# Reading substitutions in a minibinder against a fungal glutathione peroxidase

The target, a glutathione peroxidase from Agaricomycetes: MGTNSSRAKGVPEGVSVQEYIDSLVNEHTITVFSKSYCPYCRSAKSLLQKEYADQDIEIVELDQLEDGSTIQDALEDKTGQRTVPNIFVKKQHIGGNDDTQAAHRAGKLKELLAV

The starting binder, 71 residues long: GEEEESEEERLRRAALDRAYEKIQEKYDPKFPELRDAGRGMQGRAIEFLMLYEKLQQEMAKELEEAKPAAQ

Folding the sequences together gives this model.
Amino acid sequence: MGTNSSRAKGVPEGVSVQEYIDSLVNEHTITVFSKSYCPYCRSAKSLLQKEYADQDIEIVELDQLEDGSTIQDALEDKTGQRTVPNIFVKKQHIGGNDDTQAAHRAGKLKELLAV
Amino acid sequence: GEEEESEEERLRRAALDRAYEKIQEKYDPKFPELRDAGRGMQGRAIEFLMLYEKLQQEMAKELEEAKPAAQ
Repeated sequence: MGTNSSRAKGVPEGVSVQEYIDSLVNEHTITVFSKSYCPYCRSAKSLLQKEYADQDIEIVELDQLEDGSTIQDALEDKTGQRTVPNIFVKKQHIGGNDDTQAAHRAGKLKELLAV
Repeated sequence: GEEEESEEERLRRAALDRAYEKIQEKYDPKFPELRDAGRGMQGRAIEFLMLYEKLQQEMAKELEEAKPAAQ
């Protein structure tokens, strides 16, 4: 059965939401902020997991976190993008699904990962 | 050069982003609402999953339709 009250919190106690986002983006090669029901999130995750399976991919399902909306607000403050998927590769903000698919087709993701 | 994003392209991109945001805001509450309604569908798990998938397909259709409208 589920937890006692609600979904887990994403942001650890004593850590700002900006520090949380920065740590994920800096500690993982690819970070995907996602919602589990979103078709564009599924599309981006499918591409990344298929074509970059050898990479460290961290996926954060915001709809499954108690503080998901707070994280999403902070992502907008950091990047100018509130929508999901919200994707970072090698610390660089790539954007959403359209941006990620285009960057893949152009060879930009492979180029970023080679450095 | 011609590779620079023009002001028109930036405006189209911003309009698309706003459209995506509005569509995501429209659908975000519908999925928990469907799950809450699904509690009354006990024993009908397949029917619930079909409704959930249909809602995802509706969202996908709206997202795709927003691309030409922002051009």

The target site combines loop residues (K35 to C38, Q81 to V84) with helical ones, including P39, Y40, D98 and D99. The binder meets it with two helices. Helix 1 reaches across the target's Y37, T83 and D99, while helix 2 lies along the target's Y37, P39 and Y40.

All structures and outcomes here are computed predictions, not measurements. Every substitution is in the binder, and each mutant is made from and compared with the current lead, the best design so far.

## D17E

Q: Is D17E predicted to strengthen or weaken binding?

A: It is predicted to strengthen it. On helix 1, D17 only grazes the target's T83. E17 hydrogen-bonds to that threonine and packs against it, and the binder's E21 now packs there too. Glutamate keeps the charge but is one carbon longer, which probably supplies the missing reach. This mutant becomes the current lead.

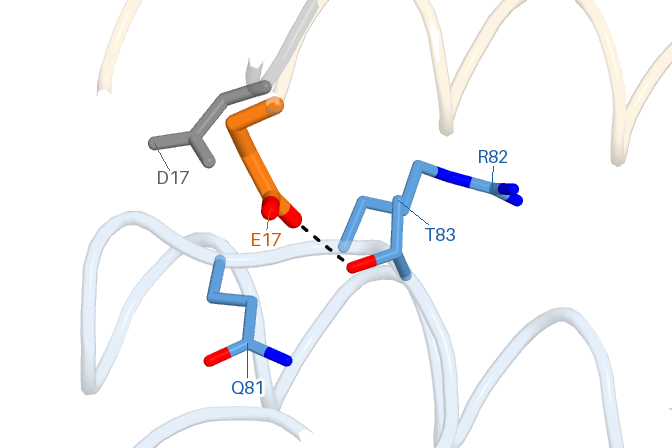
D17E beside target Q81, R82 and T83, with the old side chain gray, the new one orange and target residues blue. Throughout, dashed lines are the polar contacts of just the one model drawn; only those that persist from model to model count as bonds in the text.

## A37M

Q: In which direction does A37M push predicted binding?

A: Essentially nowhere. Neither alanine nor methionine at this helix 1 position makes steady contact with the target, so the larger hydrophobic side chain seems to have nothing there to cover. The current lead is unchanged.

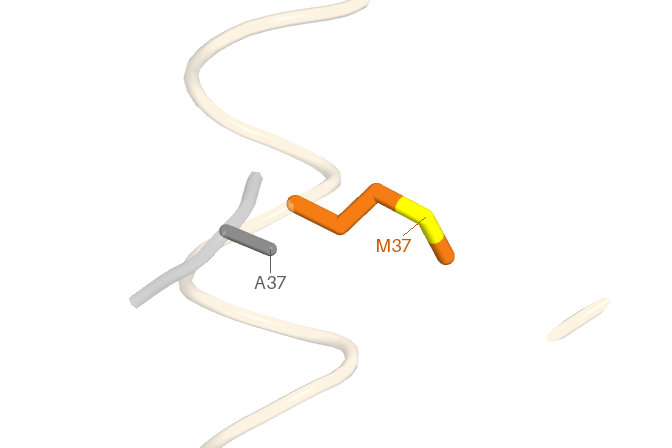
A37M, with no target residue close enough to draw.

## Y20N

Q: Where does the Y20N mutant land relative to the current lead?

A: Far below it in predicted binding. Y20, on helix 1, packs against the target's Y40 and D98 and hydrogen-bonds to D98. N20 gives up these contacts and rests against the target's T83 instead. Asparagine can form hydrogen bonds, but it appears too short to span this gap and has no ring to pack with. Y20 stays.

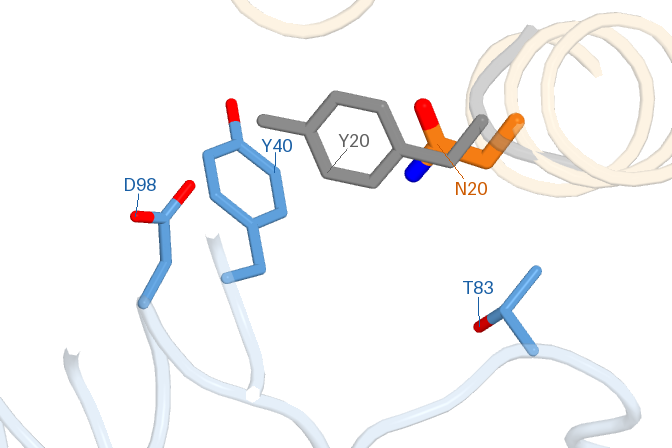
Y20N with target Y40, T83 and D98.

## A15L

Q: How does A15L change predicted binding?

A: It erodes it badly. A15, on helix 1, has no regular contact with the target, yet the mutant cannot be placed on the target with confidence. The contacts do not explain this, though leucine might disturb the binder's own packing. The alanine is kept.

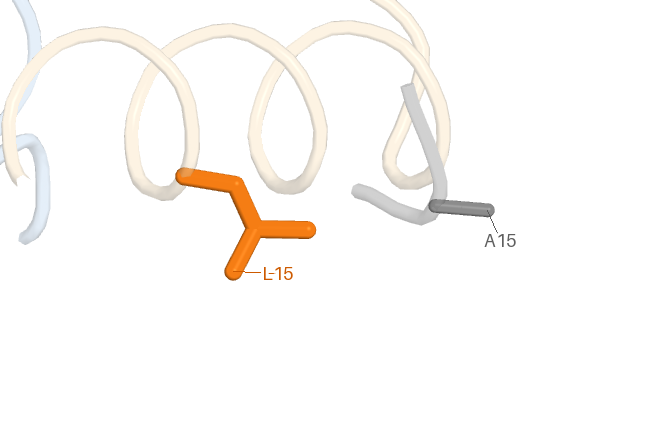
A15L, with no target residue within drawing range.

## Q56H

Q: Is Q56H expected to enhance binding?

A: No, it is expected to reduce it sharply. Q56, on helix 2, hydrogen-bonds to the backbone of target Y37 in the starting design, and in the current lead it just brushes the target's Y37, P39 and R42. With histidine, no reliable bound arrangement emerges. A rigid ring may fit poorly where a slender, flexible amide lies close to the target. Q56 remains.

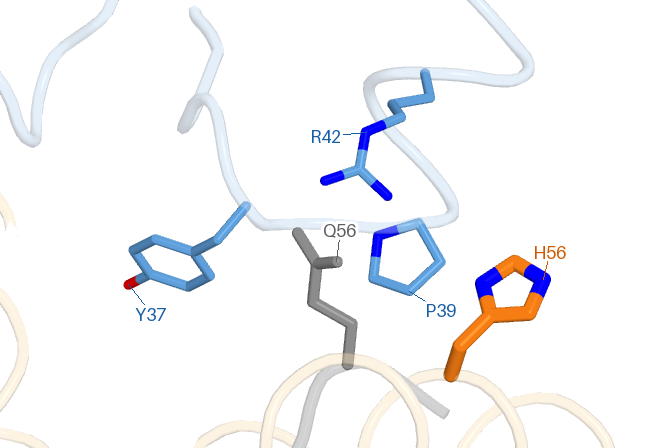
Q56H near target Y37, P39 and R42.

## Q24E, E47L and M59F

Q: Does the mutant with Q24E, E47L and M59F gain or lose predicted affinity?

A: It loses a great deal, and its placement becomes uncertain. Q24, on helix 1, packs on the target's T83 and hydrogen-bonds to the backbone of V84. On helix 2, M59 packs on the target's P39, while E47 has no steady target contact.

Glutamate lacks glutamine's side-chain hydrogen-bond donor and would bring charge close to the target's backbone, and phenylalanine is less pliable than methionine. Either could matter, but the substitutions cannot be judged separately. None is kept.

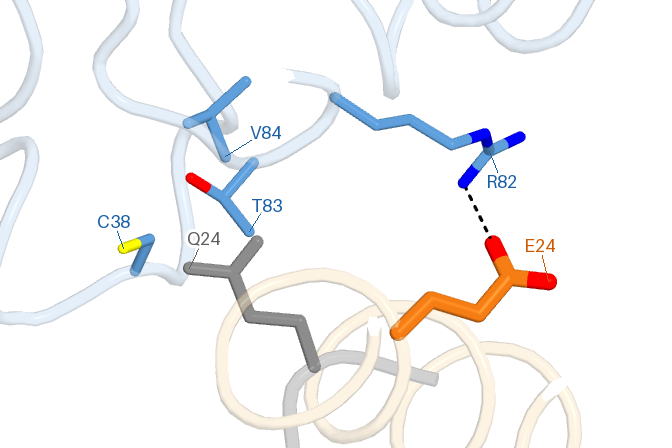
Q24E with target C38, R82, T83 and V84.

## F31Y

Q: Is F31Y predicted to strengthen or weaken binding?

A: It is predicted to weaken it greatly. F31, on helix 1, packs against the target's Y37, and the mutant has no dependable bound structure. Tyrosine adds only a hydroxyl, so a polar group at the ring's tip may be unwelcome here. The current lead keeps F31.

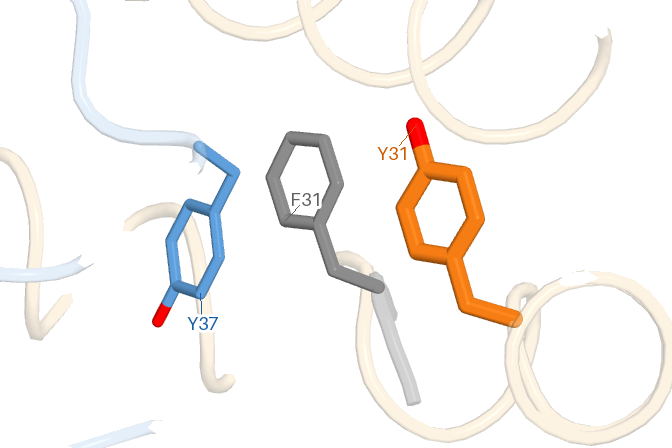
F31Y next to target Y37.

## Q42P, L49R and A60L

Q: Which way do Q42P, L49R and A60L together move predicted binding?

A: Strongly upward. Position 42, in a loop, and position 49, on helix 2, make no steady target contact before or after. Also on helix 2, A60 packs on the target's P39, whereas L60 covers both P39 and Y40. The binder's K67 also gains packing and a hydrogen bond with Y40.

Leucine suits the nonpolar faces of proline and tyrosine rings, making A60L an appealing explanation. However, proline could stiffen the loop and arginine could alter the binder's charge balance, so the credit belongs to the set. All three enter the current lead.

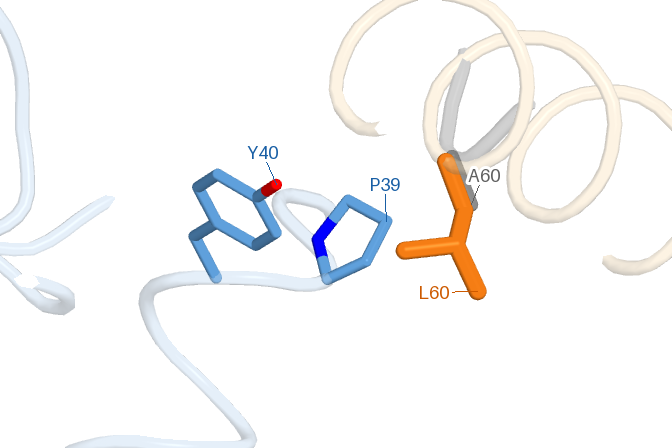
A60L against target P39 and Y40.

## P68A

Q: Does P68A land above or below the current lead?

A: Above it in predicted binding. Neither residue at position 68, near the end of helix 2, holds a target contact, and K67 actually loses its new contacts with the target's Y40. The contacts therefore do not account for the gain. Alanine favors a helix more than proline does, so it may steady this end of the binder. P68A is carried forward.

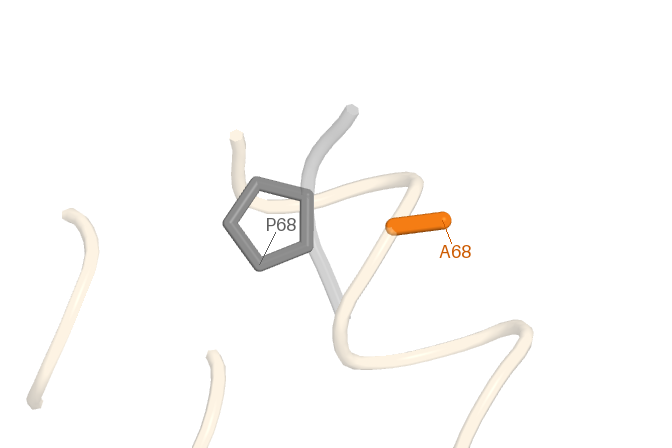
P68A, with no target residue near enough to show.

## G1S, A15L and Y27S

Q: What do G1S, A15L and Y27S do to predicted binding?

A: They erode it severely, leaving no trustworthy complex. G1 lies in the N-terminal loop and A15 and Y27 on helix 1, and none has a steady target contact. A15L was damaging alone and could be sufficient here, although removing the large Y27 ring may also matter. All three are dropped.

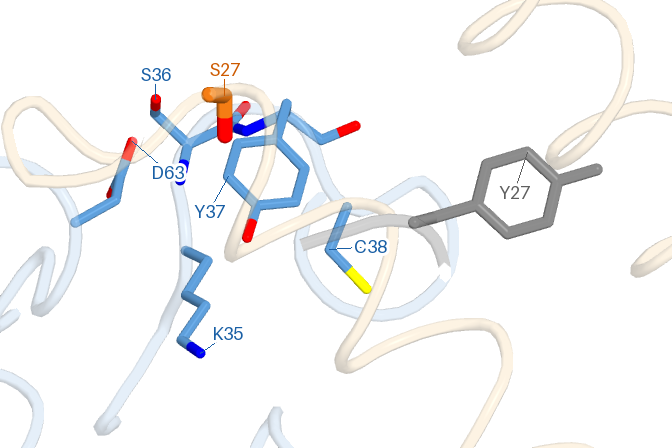
Y27S near target K35, S36, Y37, C38 and D63.

## G1S

Q: Does G1S alone enhance predicted binding?

A: No, predicted binding is about the same. G1 has no lasting target contact, while S1 makes a backbone hydrogen bond to the target's Q92. A bond from a flexible chain end probably adds little. This result also points toward A15L or Y27S as the cause of the preceding loss. G1 stays.

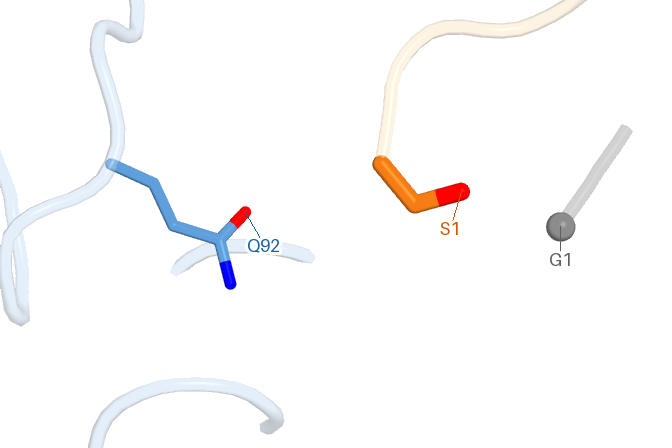
G1S beside target Q92.

## F31Y

Q: Made on the present lead, does F31Y gain or lose predicted affinity?

A: It loses affinity in the prediction, plainly but less drastically than before. This time Y31 packs on the target's Y37, as F31 does. The aromatic contact survives, so the cost may come from accommodating the hydroxyl or stripping water from it. Phenylalanine is favored in both backgrounds and is retained.

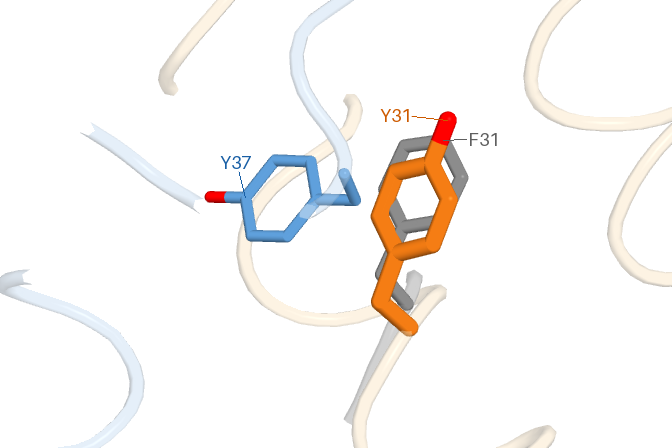
F31Y with target Y37.

## R13K, Y27S and L60G

Q: Are R13K, Y27S and L60G together predicted to strengthen or weaken binding?

A: They are predicted to weaken it greatly, and the binder's position becomes uncertain. R13, on helix 1, forms a salt bridge with the target's D99, Y27 has no steady target contact, and L60 covers the target's P39 and Y40. Glycine removes that cover and tends to loosen helices. This makes L60G a reasonable suspect, but the mutant does not isolate it. The current lead stands.

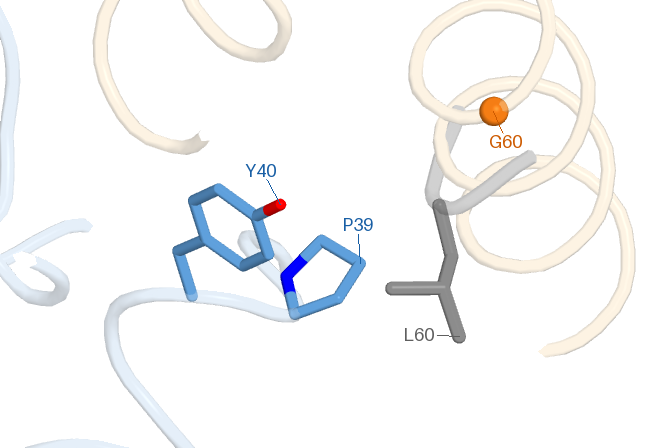
L60G with target P39 and Y40.

## Y20S

Q: In which direction does Y20S push predicted binding?

A: Downward. Y20's packing on the target's Y40 and D98 disappears, along with its hydrogen bond to D98, and S20 merely skims the target's T83. Serine has a hydroxyl too, but apparently cannot deliver it to D98 without the long aromatic side chain. Y20 is kept.

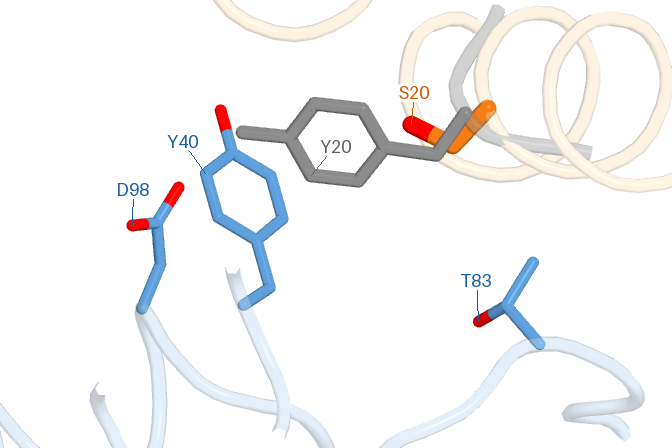
Y20S among target Y40, T83 and D98.

## Y20N, E21A and I46R

Q: Where does the mutant with Y20N, E21A and I46R land relative to the current lead?

A: About on par in predicted binding. N20 again loses the tyrosine's contacts and only grazes the target's T83. On helix 1, A21 gives up E21's packing on the target's R82 and most of its contact with T83, but also removes a negative charge near the target's E76. Position 46, on helix 2, has no steady target contact either way.

Elsewhere, the binder's E17 gains packing on target Q81 and a hydrogen bond to the backbone of R82, while its E64 stops packing on target Y40. Reduced repulsion and the new E17 contacts may offset the missing tyrosine, though no single substitution can be credited. The current lead is unchanged.

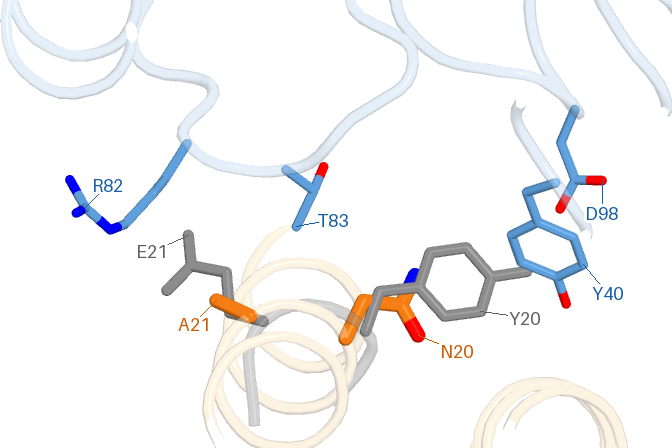
Y20N and E21A with target Y40, R82, T83 and D98.

## Y20N, Y27S and P29A

Q: How do Y20N, Y27S and P29A change predicted binding?

A: They erode it heavily, and no convincing bound arrangement remains. Y20's contacts with the target's Y40 and D98 are at stake again, now with E21 still in place. Y27 and P29, both on helix 1, have no regular target contacts. Every mutant containing Y27S has fared badly, but always alongside another suspect, so its own effect is unknown. None of these is adopted.

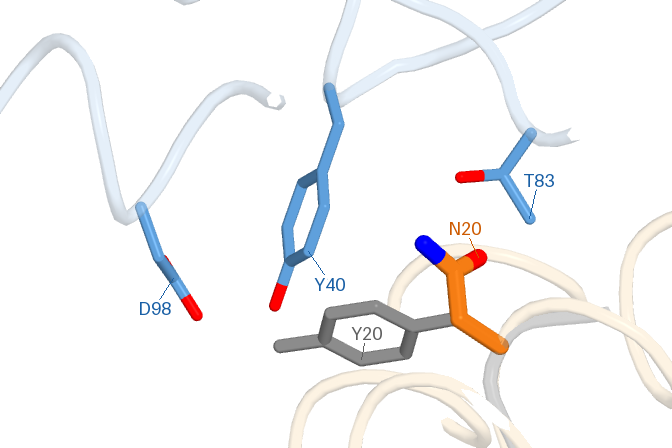
Y20N near target Y40, T83 and D98.

## E2K

Q: Is E2K expected to enhance binding?

A: No, binding is expected to stay much the same. Neither side chain at this N-terminal loop position engages the target steadily, which probably explains why reversing the charge matters so little. E2 stays.

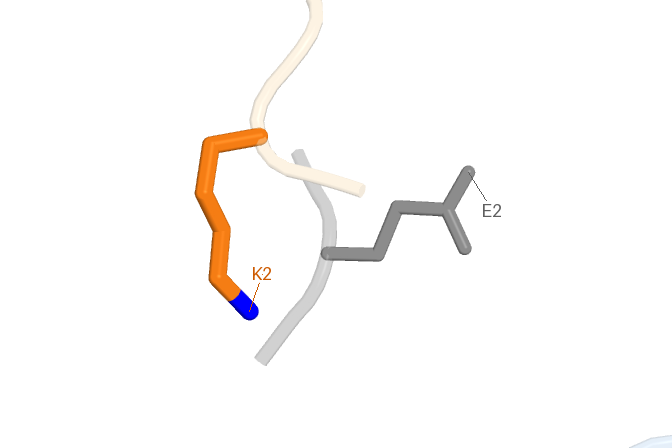
E2K, with no target residue close enough to appear.

## R13K

Q: Does R13K alone gain or lose predicted affinity?

A: Neither, to any clear degree. R13's salt bridge with the target's D99 is lost, and K13 finds no steady replacement. The bridge seems dispensable while a positive charge remains here. This also suggests that the earlier loss with R13K, Y27S and L60G owes more to the other two substitutions. R13 is retained.

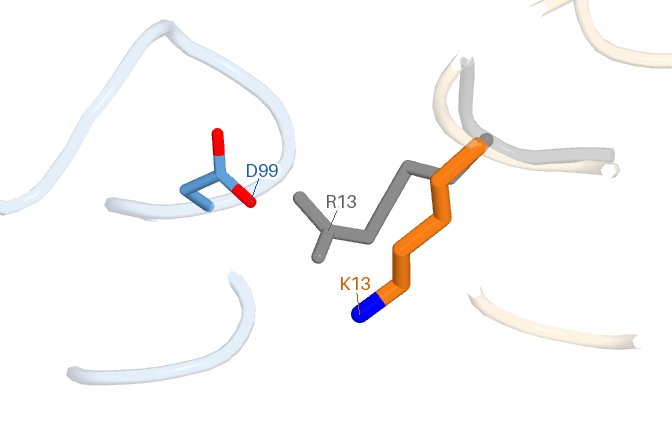
R13K and target D99.

## What this target wants from a binder

The best design overall carries D17E, Q42P, L49R, A60L and P68A. It is predicted to bind far better than the starting binder, and its interface is modelled with confidence.

Its sequence: GEEEESEEERLRRAALERAYEKIQEKYDPKFPELRDAGRGMPGRAIEFRMLYEKLQQEMLKELEEAKAAAQ

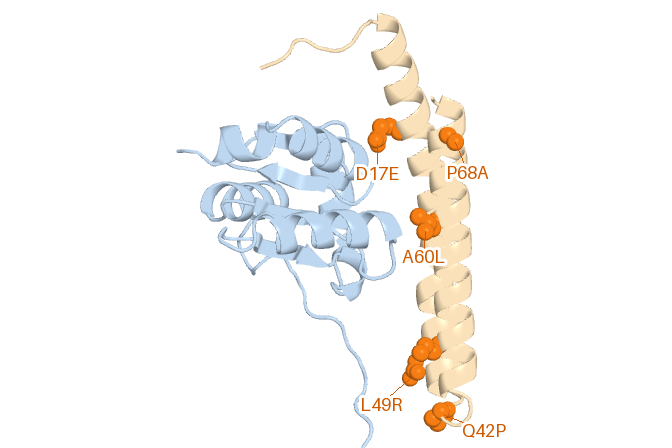
The whole final complex, with the target pale blue, the binder pale orange and side chains that differ from the start as orange spheres.

On helix 1, the predictions favor glutamate at 17, long enough to reach the target's T83, and phenylalanine at 31 against the target's Y37. They favor tyrosine at 20, spanning the target's Y40 and D98, although one combination that also removes E21's charge manages without it. The binder's Q24 hydrogen-bonds to the backbone of target V84, and its D28 pairs with target K35.

On helix 2, the favored design covers the target's P39 and Y40 with nonpolar M59, L60 and L63, and meets the target's Y37 with Y52 and Q56. Its E64 hydrogen-bonds to target Y40, and K67 pairs with target D98. Several of these residues are never varied, and L60's benefit is seen only together with P42 and R49.

The predictions argue against histidine at 56, an added hydroxyl at 31, and shortening residue 20 on its own. Positions without target contacts deserve care too, since alanine is favored over leucine at 15 and over proline at 68.